Mutating an antibody Fv against an XkdX family protein

The starting design is an antibody Fv that sits across a mostly helical face of an XkdX family protein from Eubacteriales. All structures and outcomes here are computational predictions, and none has been tested experimentally.

Target: MKILISNKYYKTKEEAIEKLDVFFAMGKLTIDEYMELTMLAETVYTPPVVEPLPEEVPVEGTLAV

Starting design: VH: QVQLVQSGAEVKKPGSSVKVSCKASGYTSTHDFFSWVRQAPGQGLEYLGYILAHSGFTNYNEKFKGRVTITADKSTSTAYMELSSLRSEDTAVYYCARLYASLRLQSLAYVWGQGTMVTVSS VL: DVVMTQSPLSLPVTLGQPASISCRSSQSLVSDDGNSYLNWFQQRPGQSPRRLIYKASILASGVPDRFSGSGSGTDFTLKISRVEAEDVGVYYCMQSAGTTQTFGQGTKLEIK

A model of the two together, with the target as the first chain:
Amino acid sequence: MKILISNKYYKTKEEAIEKLDVFFAMGKLTIDEYMELTMLAETVYTPPVVEPLPEEVPVEGTLAV
Amino acid sequence: QVQLVQSGAEVKKPGSSVKVSCKASGYTSTHDFFSWVRQAPGQGLEYLGYILAHSGFTNYNEKFKGRVTITADKSTSTAYMELSSLRSEDTAVYYCARLYASLRLQSLAYVWGQGTMVTVSS
Amino acid sequence: DVVMTQSPLSLPVTLGQPASISCRSSQSLVSDDGNSYLNWFQQRPGQSPRRLIYKASILASGVPDRFSGSGSGTDFTLKISRVEAEDVGVYYCMQSAGTTQTFGQGTKLEIK
């Protein structure tokens, strides 16, 4: 599971979490493993937040003042 | 700072039920693990069960099967433990504990509530 | 059920001296990832427990490095290199390798 999540084998974070839930319910993961893998999925599938900067808005506006 | 705050002490009669709450504050998570553990006076720690708050999945110590129910309310970050058919030997301090992902530590953190004294006496 | 057995149950130690606590499980605590899922907790008088060690040997955040854990599989040891007055309390091992959790009986550490 760790290798699959690290390499973004699953298309979405939600898909990865669903798989983790199933494996945990089957007794295939310890509590610690489950929690660590969910944290990894959150990190790998959450892209860095790149928000438009306010000054990115062009100044073509007539009120460059 | 994550803290777990439990409901206040209770005095119960044999045969009744008790429900203890455990509220997490200072950190929000959708993938919380809440465990319940008790300690009778002068005795060691005894596992009761856990809930995985995201999925609602629960596991119970077989010794308490049928008497313990663990639930969670994700909207309030609160876990609950209800123990029914109380007996004098259920007199104990009841602890909640939480395993959660700490981004600051980049690891799992394990924290305990302050404990709730439940006294069962006739 | 996994049974956890601690020894000794009572441990008087002189300040500044080392202390060692043993924990044995009735079954292997090794998961498929090769880690042993054994935890150590400290409970000071009148306080809630706190985790000292997880995965047999990894120190939890904020725990002094005079604490260490070792062992794998079924046999585990908690060591304190130099006992301090604040170390008084009861120490518990706990397994988290399966679908349940199980505590040892506890080891009461006393200064004298």
């Amino acid at each position: 599971m760790k290798i699959l999540i690290s390499n973004k084998y699953y298309k979405t974070k939600e898909e990865a979490i669903e798989k983790l839930d199933v494996f945990f319910a089957m007794g295939k993961l310890t509590i610690d493993e489950y929690m660590e893998l969910t944290m990894l999925a959150e990190t790998v599938y959450t892209p860095p937040v790149v928000e438009p900067l306010p000054e990115e808005v062009p100044v073509e506006g007539t009120l460059a003042v | 700072q994550v803290q777990l705050v439990q409901s206040g002490a209770e005095v119960k009669k044999p045969g009744s039920s008790v429900k203890v709450s455990c509220k997490a504050s200072g950190y929000t998570s959708t993938h919380d693990f809440f465990s319940w553990v008790r300690q009778a006076p002068g005795q060691g720690l005894e596992y009761l069960g856990y809930i995985l708050a995201h999925s609602g999945f629960t596991n119970y110590n077989e010794k308490f099967k049928g008497r313990v129910t663990i639930t969670a309310d994700k909207s309030t970050s609160t876990a609950y433990m209800e123990l029914s058919s109380l007996r004098s030997e259920d007199t104990a301090v009841y602890y909640c504990a939480r395993l959660y992902a700490s981004l600051r530590l980049q690891s799992l953190a394990y924290v305990w509530g302050q404990g709730t004294m439940v006294t069962v006496s006739s | 059920d996994v049974v956890m057995t601690q020894s000794p149950l009572s441990l008087p130690v002189t300040l500044g001296q080392p202390a060692s606590i043993s924990c044995r499980s009735s079954q292997s605590l090794v998961s498929d990832d090769g880690n042993s899922y054994l935890n150590w907790f400290q409970q000071r008088p009148g306080q809630s427990p706190r985790r000292l060690i997880y995965k047999a040997s990894i120190l939890a955040s904020g725990v002094p490095d005079r604490f260490s854990g070792s062992g794998s599989g079924t046999d585990f040891t908690l060591k304190i290199s130099r006992v301090e007055a604040e170390d008084v309390g009861v120490y518990y091992c706990m397994q988290s390798a399966g679908t349940t959790q199980t505590f040892g009986q506890g080891t009461k550490l006393e200064i004298k």

Antibody residues carry H: or L: for the heavy or light chain and are numbered sequentially along each. Target residues have no prefix.

The heavy chain covers a largely hydrophobic patch. H:F33, H:Y50, H:L52 and H:F57 gather around F24, A25, I31 and Y34, while H:L99, H:A101 and H:L108 of CDR-H3 lie over M35 and M39. H:H31 rests on I17 and T38, and H:H54 hydrogen bonds to D21. The light chain faces an acidic strip: L:R51 and L:K55 form salt bridges with D32 and E36, L:S96 and L:S31 hydrogen bond to D32 and E33, and L:D33 sits near the similarly charged E33. This design is the initial reference, and any design that improves on the reference replaces it.

The first design, H:F33L/H:A101R/L:K55H, is predicted to be deleterious. It has no reliable pose, so only the old contacts are known: H:F33 on I31, H:A101 on M39 and L:K55 paired with E36. Arginine may crowd the methionine, and a mostly uncharged histidine would be a poor salt bridge partner, but neither effect is isolated.

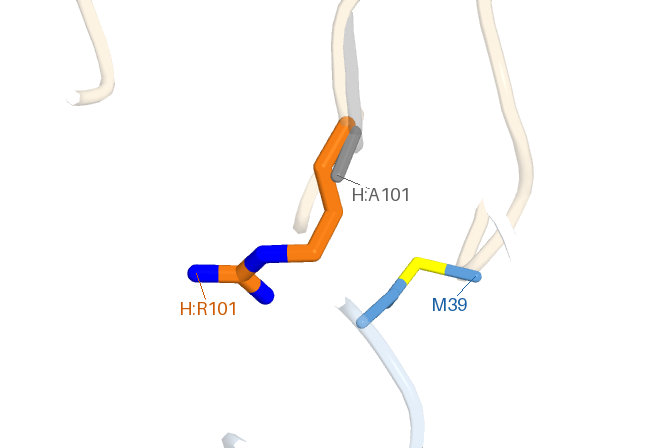
H:A101R beside M39, with the variant overlaid on the earlier pose, the old side chain in gray, the new one in orange and the target in blue. Throughout, dashed lines are the polar contacts of just the one model drawn; some don't hold up in repeat predictions, and the text doesn't count them.

H:H31Y/H:Q106G/L:I58T is predicted to be neutral. H:Y31 keeps the contacts with I17 and T38 and extends to E42. H:106 only grazes M39 as either residue, and L:58 makes no lasting target contact. The added reach brings no net gain in this combination, so the reference stands.

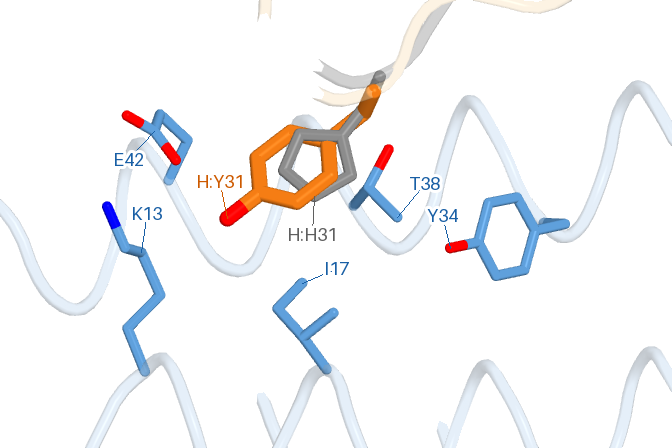
H:H31Y with I17, T38 and E42.

For H:Y50K/H:L52K, the predicted effect is deleterious. H:K50 still lies against F24 and I31. H:K52 leaves F24, forms a salt bridge with D21 and hydrogen bonds to Y34, while H:H54 loses its own bond to D21. Although H:F33 and H:L99 gain some packing, the new interactions probably do not repay the cost of bringing charges into a hydrophobic patch.

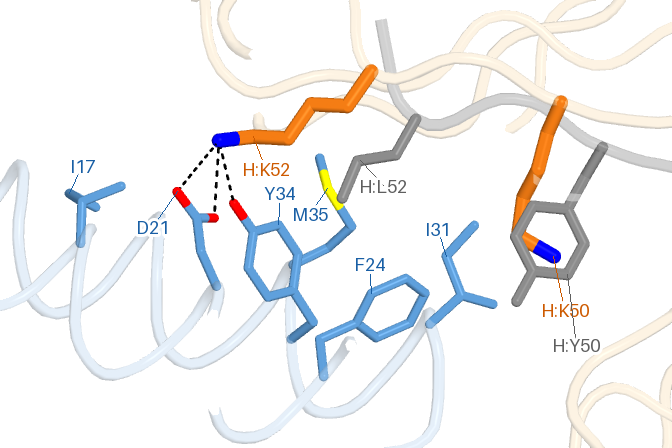
H:Y50K/H:L52K among D21, F24, I31 and Y34.

H:H31Y/H:F57L/H:A109I is predicted to be beneficial and becomes the reference. H:Y31 again reaches E42, and H:L57 covers F24 and A25 as the phenylalanine did. H:I109 meets P58 in the target's C-terminal tail, where alanine had no stable contact. The pose shifts, and L:S96 loses its hydrogen bond to D32. Since H:H31Y also appeared in a neutral design, its partners here may matter, but no single mutation can take the credit.

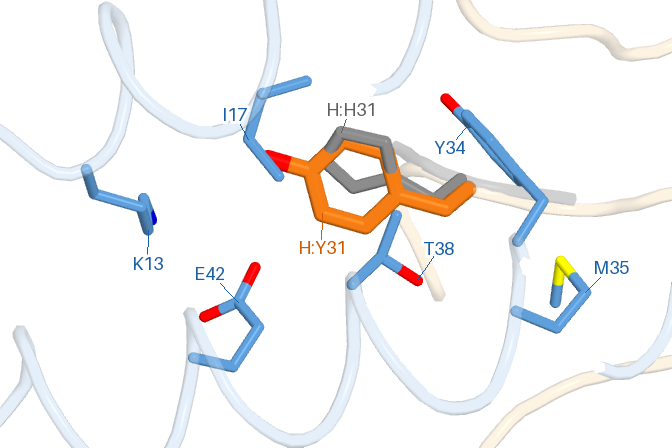
H:H31Y near I17, T38 and E42, with the previous binder overlaid on the new pose.

On this background, H:H54F/H:L103I is predicted to be deleterious. H:I103 touches M39 and E42 just as leucine did. H:F54, however, gives up both the histidine's contact with I17 and its hydrogen bond to D21, and H:L57 slips off A25. The likelier cause is at H:54, since a phenyl ring has no donor to offer the carboxylate.

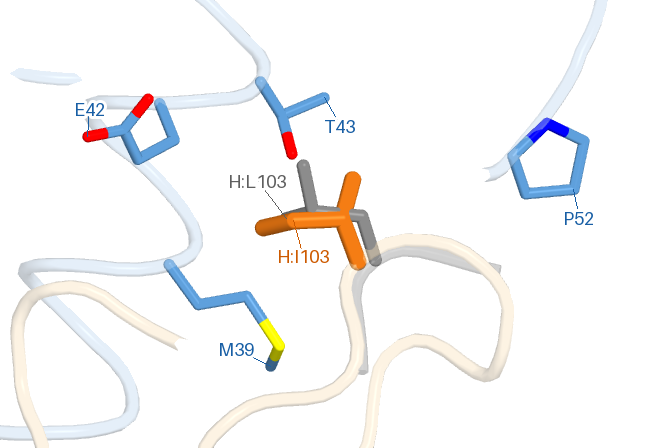
H:L103I beside M39, E42 and T43.

The prediction for H:F33M/H:L52I/H:H54K is also deleterious. H:M33 stays on I31, and H:I52 keeps F24 and Y34 while adding I31. H:K54 could in principle pair with D21, but it only brushes I17, and the hydrogen bond disappears. That again suggests a role for the histidine, though the other mutations may contribute.

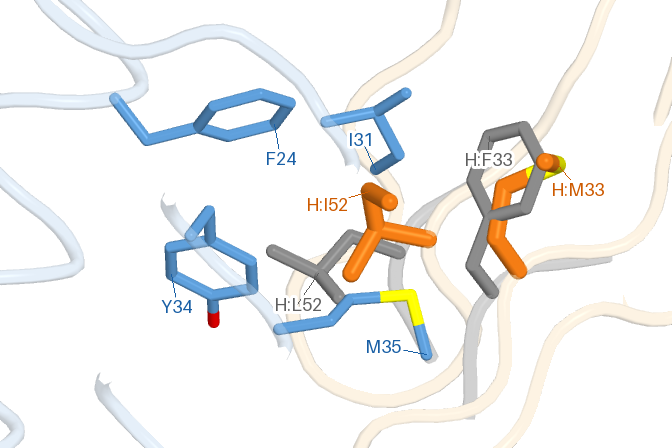
H:F33M/H:L52I with F24, I31, Y34 and M35.

H:L52S/H:L108H/H:V111E is predicted to be deleterious. H:S52 no longer reaches F24 or Y34. H:H108 retains M35 and E36 and bonds to the E36 backbone, but leaves D32, while H:E111 loses the valine's faint contact with V59, E60 and G61. The pose shifts and H:F33 spreads onto F24, Y34 and M35, apparently without making up for the lost packing.

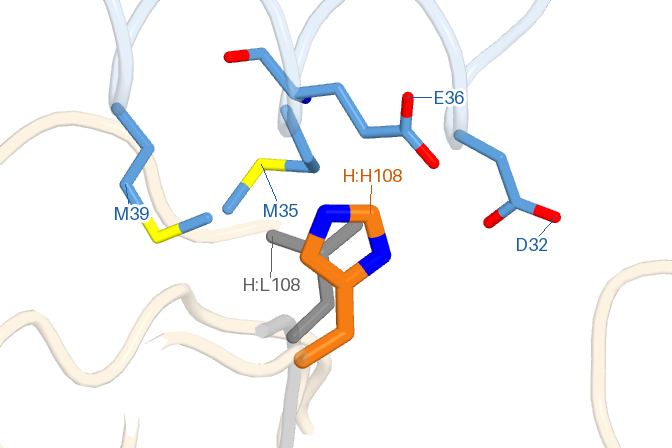
H:L108H alongside D32, M35, E36 and M39.

With H:L57Y/H:L99D, the prediction is strongly deleterious. The leucines had covered F24 and A25 from H:57, and M35 from H:99. The mutations bring a larger ring to one site and a charge to the other, but the complex cannot be placed with confidence, so the contacts do not explain the drop.

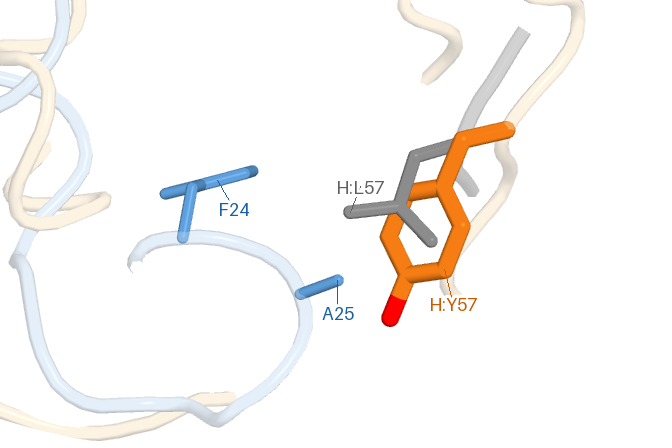
H:L57Y by F24 and A25, with the variant overlaid on the earlier pose.

The single mutation L:S96K is predicted to be beneficial and is carried forward. In the reference, serine only skims T30 and D32. Lysine is long enough to lay its aliphatic stem against I31 and form a salt bridge with D32, and H:F33 gains contacts with F24, Y34 and M35. This side chain seems well matched to the boundary between the hydrophobic patch and the acidic strip.

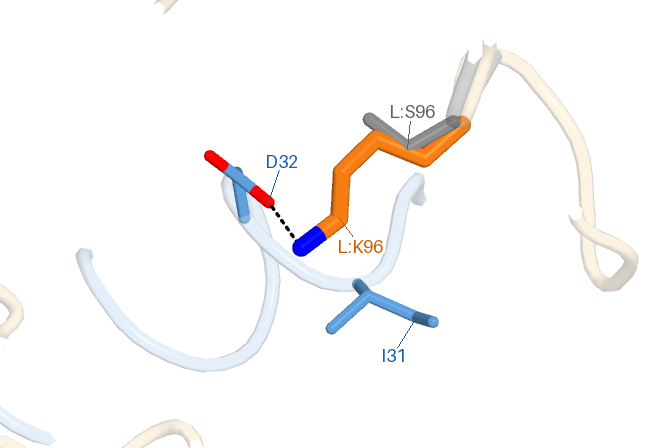
L:S96K with I31 and D32.

Taken alone, H:F33M is predicted to be deleterious. The phenylalanine now spans F24, I31, Y34 and M35, whereas methionine holds only I31. Hydrophobicity by itself appears insufficient here, and the breadth of the ring probably matters.

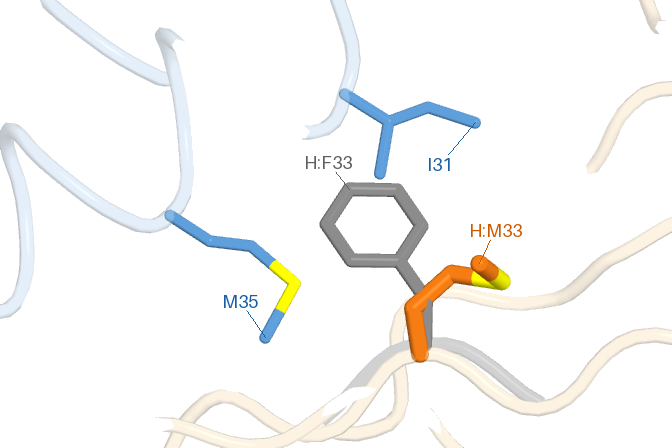
H:F33M near I31 and M35, with the previous binder overlaid on the new pose.

H:L99D/L:S31R is predicted to be beneficial, and both mutations enter the reference. L:R31 replaces the serine's hydrogen bond to E33 with a salt bridge, lies along T30 and bonds to the K28 backbone. H:D99 keeps the contact with M35 but brings its charge close to D32. Nearby, H:A101 gains M35, while L:D33 and L:Y37 lose packing against E33 and T30, respectively. The arginine is the more plausible source of the gain, though it is not tested alone. Aspartate at H:99, earlier part of a strongly deleterious pair, is at least tolerated in this setting.

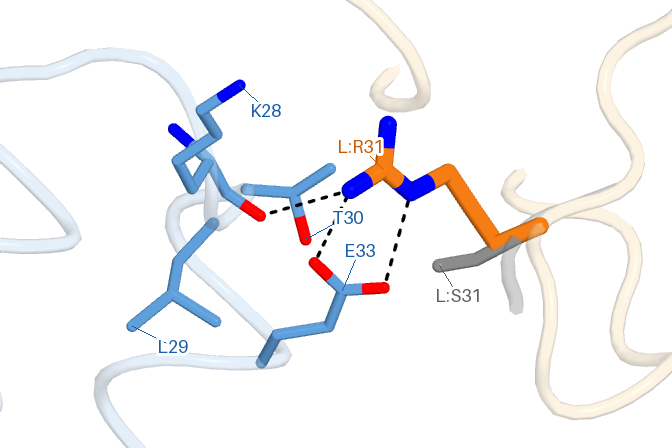
L:S31R with K28, T30 and E33, the previous binder overlaid on the new pose.

Next, H:A101G/H:R104A/L:K96S is predicted to be deleterious. Returning L:96 to serine removes the I31 contact and the D32 salt bridge, undoing a mutation that helped on its own. H:G101 also loses most of the alanine's contact with M35 and M39, H:A104 drops a marginal approach to P54 and E56, and L:D33 ends up near the like charge of E36. The missing lysine probably explains at least part of the result.

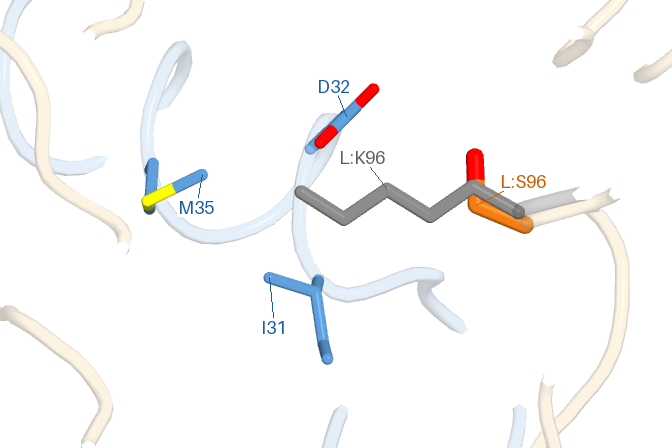
L:K96S beside I31, D32 and M35.

H:Y110G/L:R31E/L:S61W is predicted to be strongly deleterious. L:E31 keeps T30 but loses the K28 and E33 interactions, as expected for an acid facing an acid. On the tail, the backbone hydrogen bond between H:110 and E60 disappears, as does the bond from L:61 to the P58 backbone. The pose shifts and CDR-H3 loses contacts with M35, M39 and E42, so the damage may well have several sources.

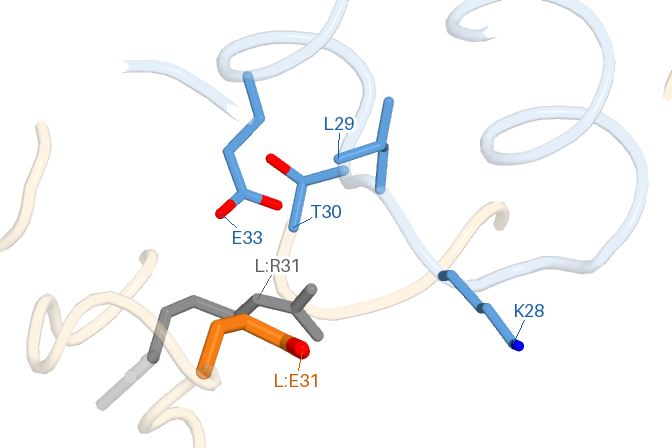
L:R31E with K28, T30 and E33.

For H:S29Y, the prediction is neutral, leaving the reference unchanged. Serine has no consistent target contact, whereas tyrosine rests on M35 and hydrogen bonds to T38 and the M39 backbone. H:Y31 also gains Y34. These contacts look favorable and do not explain the lack of improvement.

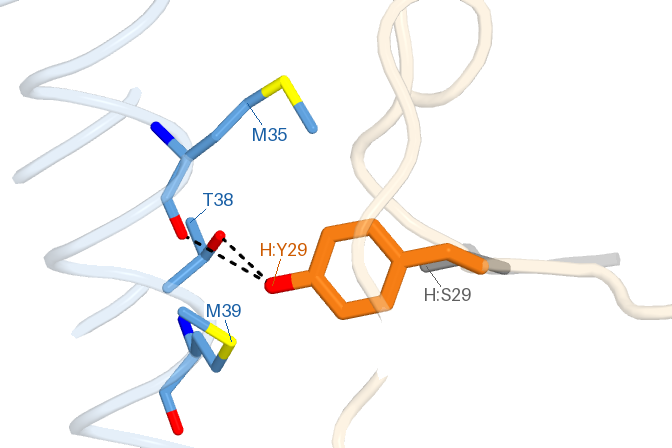
H:S29Y next to M35, T38 and M39.

H:L52Y/H:R104N/H:L105M is predicted to be deleterious. H:Y52 keeps F24 and Y34 and adds a hydrogen bond to Y34, while the CDR-H3 mutations remove only glancing contacts with P54 and E56. In the shifted pose, H:Y31 gains Y34 and a bond to E42, but H:H54 loses I17 and D21, and L:D33 approaches E36. The larger ring at H:52 may be displacing the neighboring histidine.

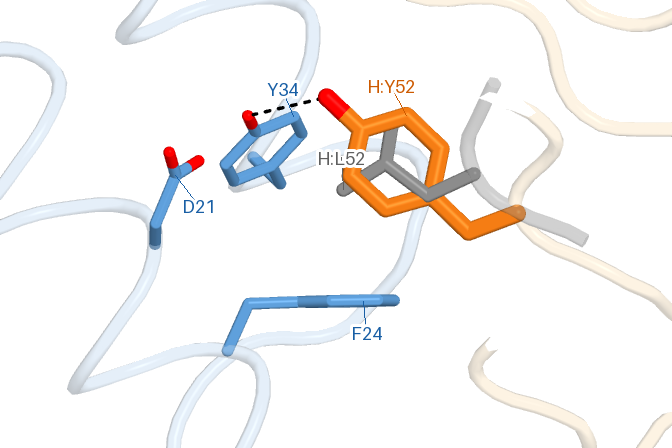
H:L52Y among D21, F24 and Y34.

On its own, L:Q101I is predicted to be strongly deleterious. The glutamine makes only fleeting contact with I31, and the variant yields no dependable pose. So little direct contact cannot account for so large an effect. The glutamine might instead support CDR-L3 or the pairing of the two chains.

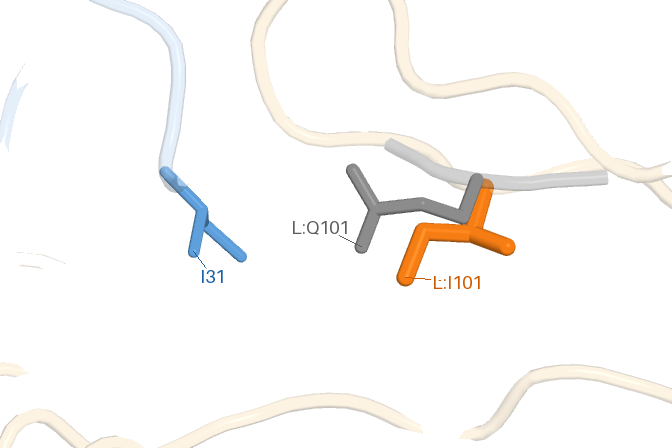
L:Q101I near I31, with the variant overlaid on the earlier pose.

H:D99F/L:A60D is predicted to be deleterious. H:F99 removes the like charge beside D32 and lies against I31, D32 and M35. But the pose shifts, H:A101 leaves M35, and H:L108 trades D32 and E36 for M39. L:D60 also loses the alanine's contact with E60. Crowding within CDR-H3 and repulsion from the acidic tail are both plausible, and this pair cannot separate them.

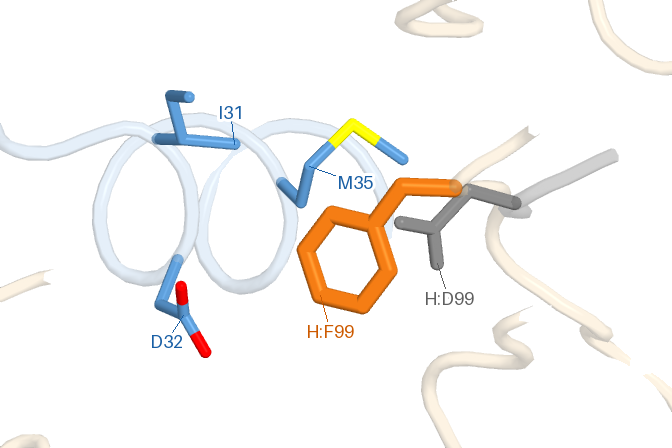
H:D99F with I31, D32 and M35.

The best design overall is therefore H:H31Y/H:F57L/H:L99D/H:A109I/L:S31R/L:S96K. It is predicted to be far better than the start, with moderate confidence in its modelled interface.

Final design: VH: QVQLVQSGAEVKKPGSSVKVSCKASGYTSTYDFFSWVRQAPGQGLEYLGYILAHSGLTNYNEKFKGRVTITADKSTSTAYMELSSLRSEDTAVYYCARDYASLRLQSLIYVWGQGTMVTVSS VL: DVVMTQSPLSLPVTLGQPASISCRSSQSLVRDDGNSYLNWFQQRPGQSPRRLIYKASILASGVPDRFSGSGSGTDFTLKISRVEAEDVGVYYCMQKAGTTQTFGQGTKLEIK

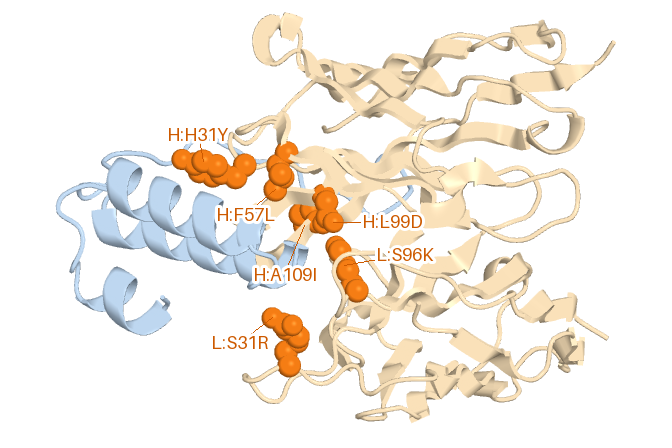
The final complex, with the target in pale blue, the binder in pale orange and the side chains that differ from the start as orange spheres.

The predictions favor a binder that covers F24, I31, Y34, M35 and M39 with closely fitting hydrophobic side chains. That means a broad ring at H:33, supported by H:Y50 and leucine at H:52, with H:L57, H:A101, H:L103 and H:L108 completing the cover. At the rim, they favor keeping histidine at H:54 for its bond to D21, while tyrosine at H:31 can span I17, T38 and E42.

Along the acidic strip, they favor long, positively charged side chains: L:K96 for D32, L:R31 for E33 and L:K55 for E36, with the cleanest evidence for L:K96. The tail is held by H:Y110, L:R51, L:A60 and L:S61 around P58 and E60, although their separate contributions are unresolved.

The predictions argue against lysines in the hydrophobic patch, large changes of size at H:52, new acids facing E33 or E60, and isoleucine in place of L:Q101. Most of these cautions come from combined mutations, and H:D99 shows that a nearby like charge can be tolerated. Extra contacts alone do not ensure a better prediction, and the favored designs keep the hydrophobic core and the D21 hydrogen bond while pairing with the acids beside them.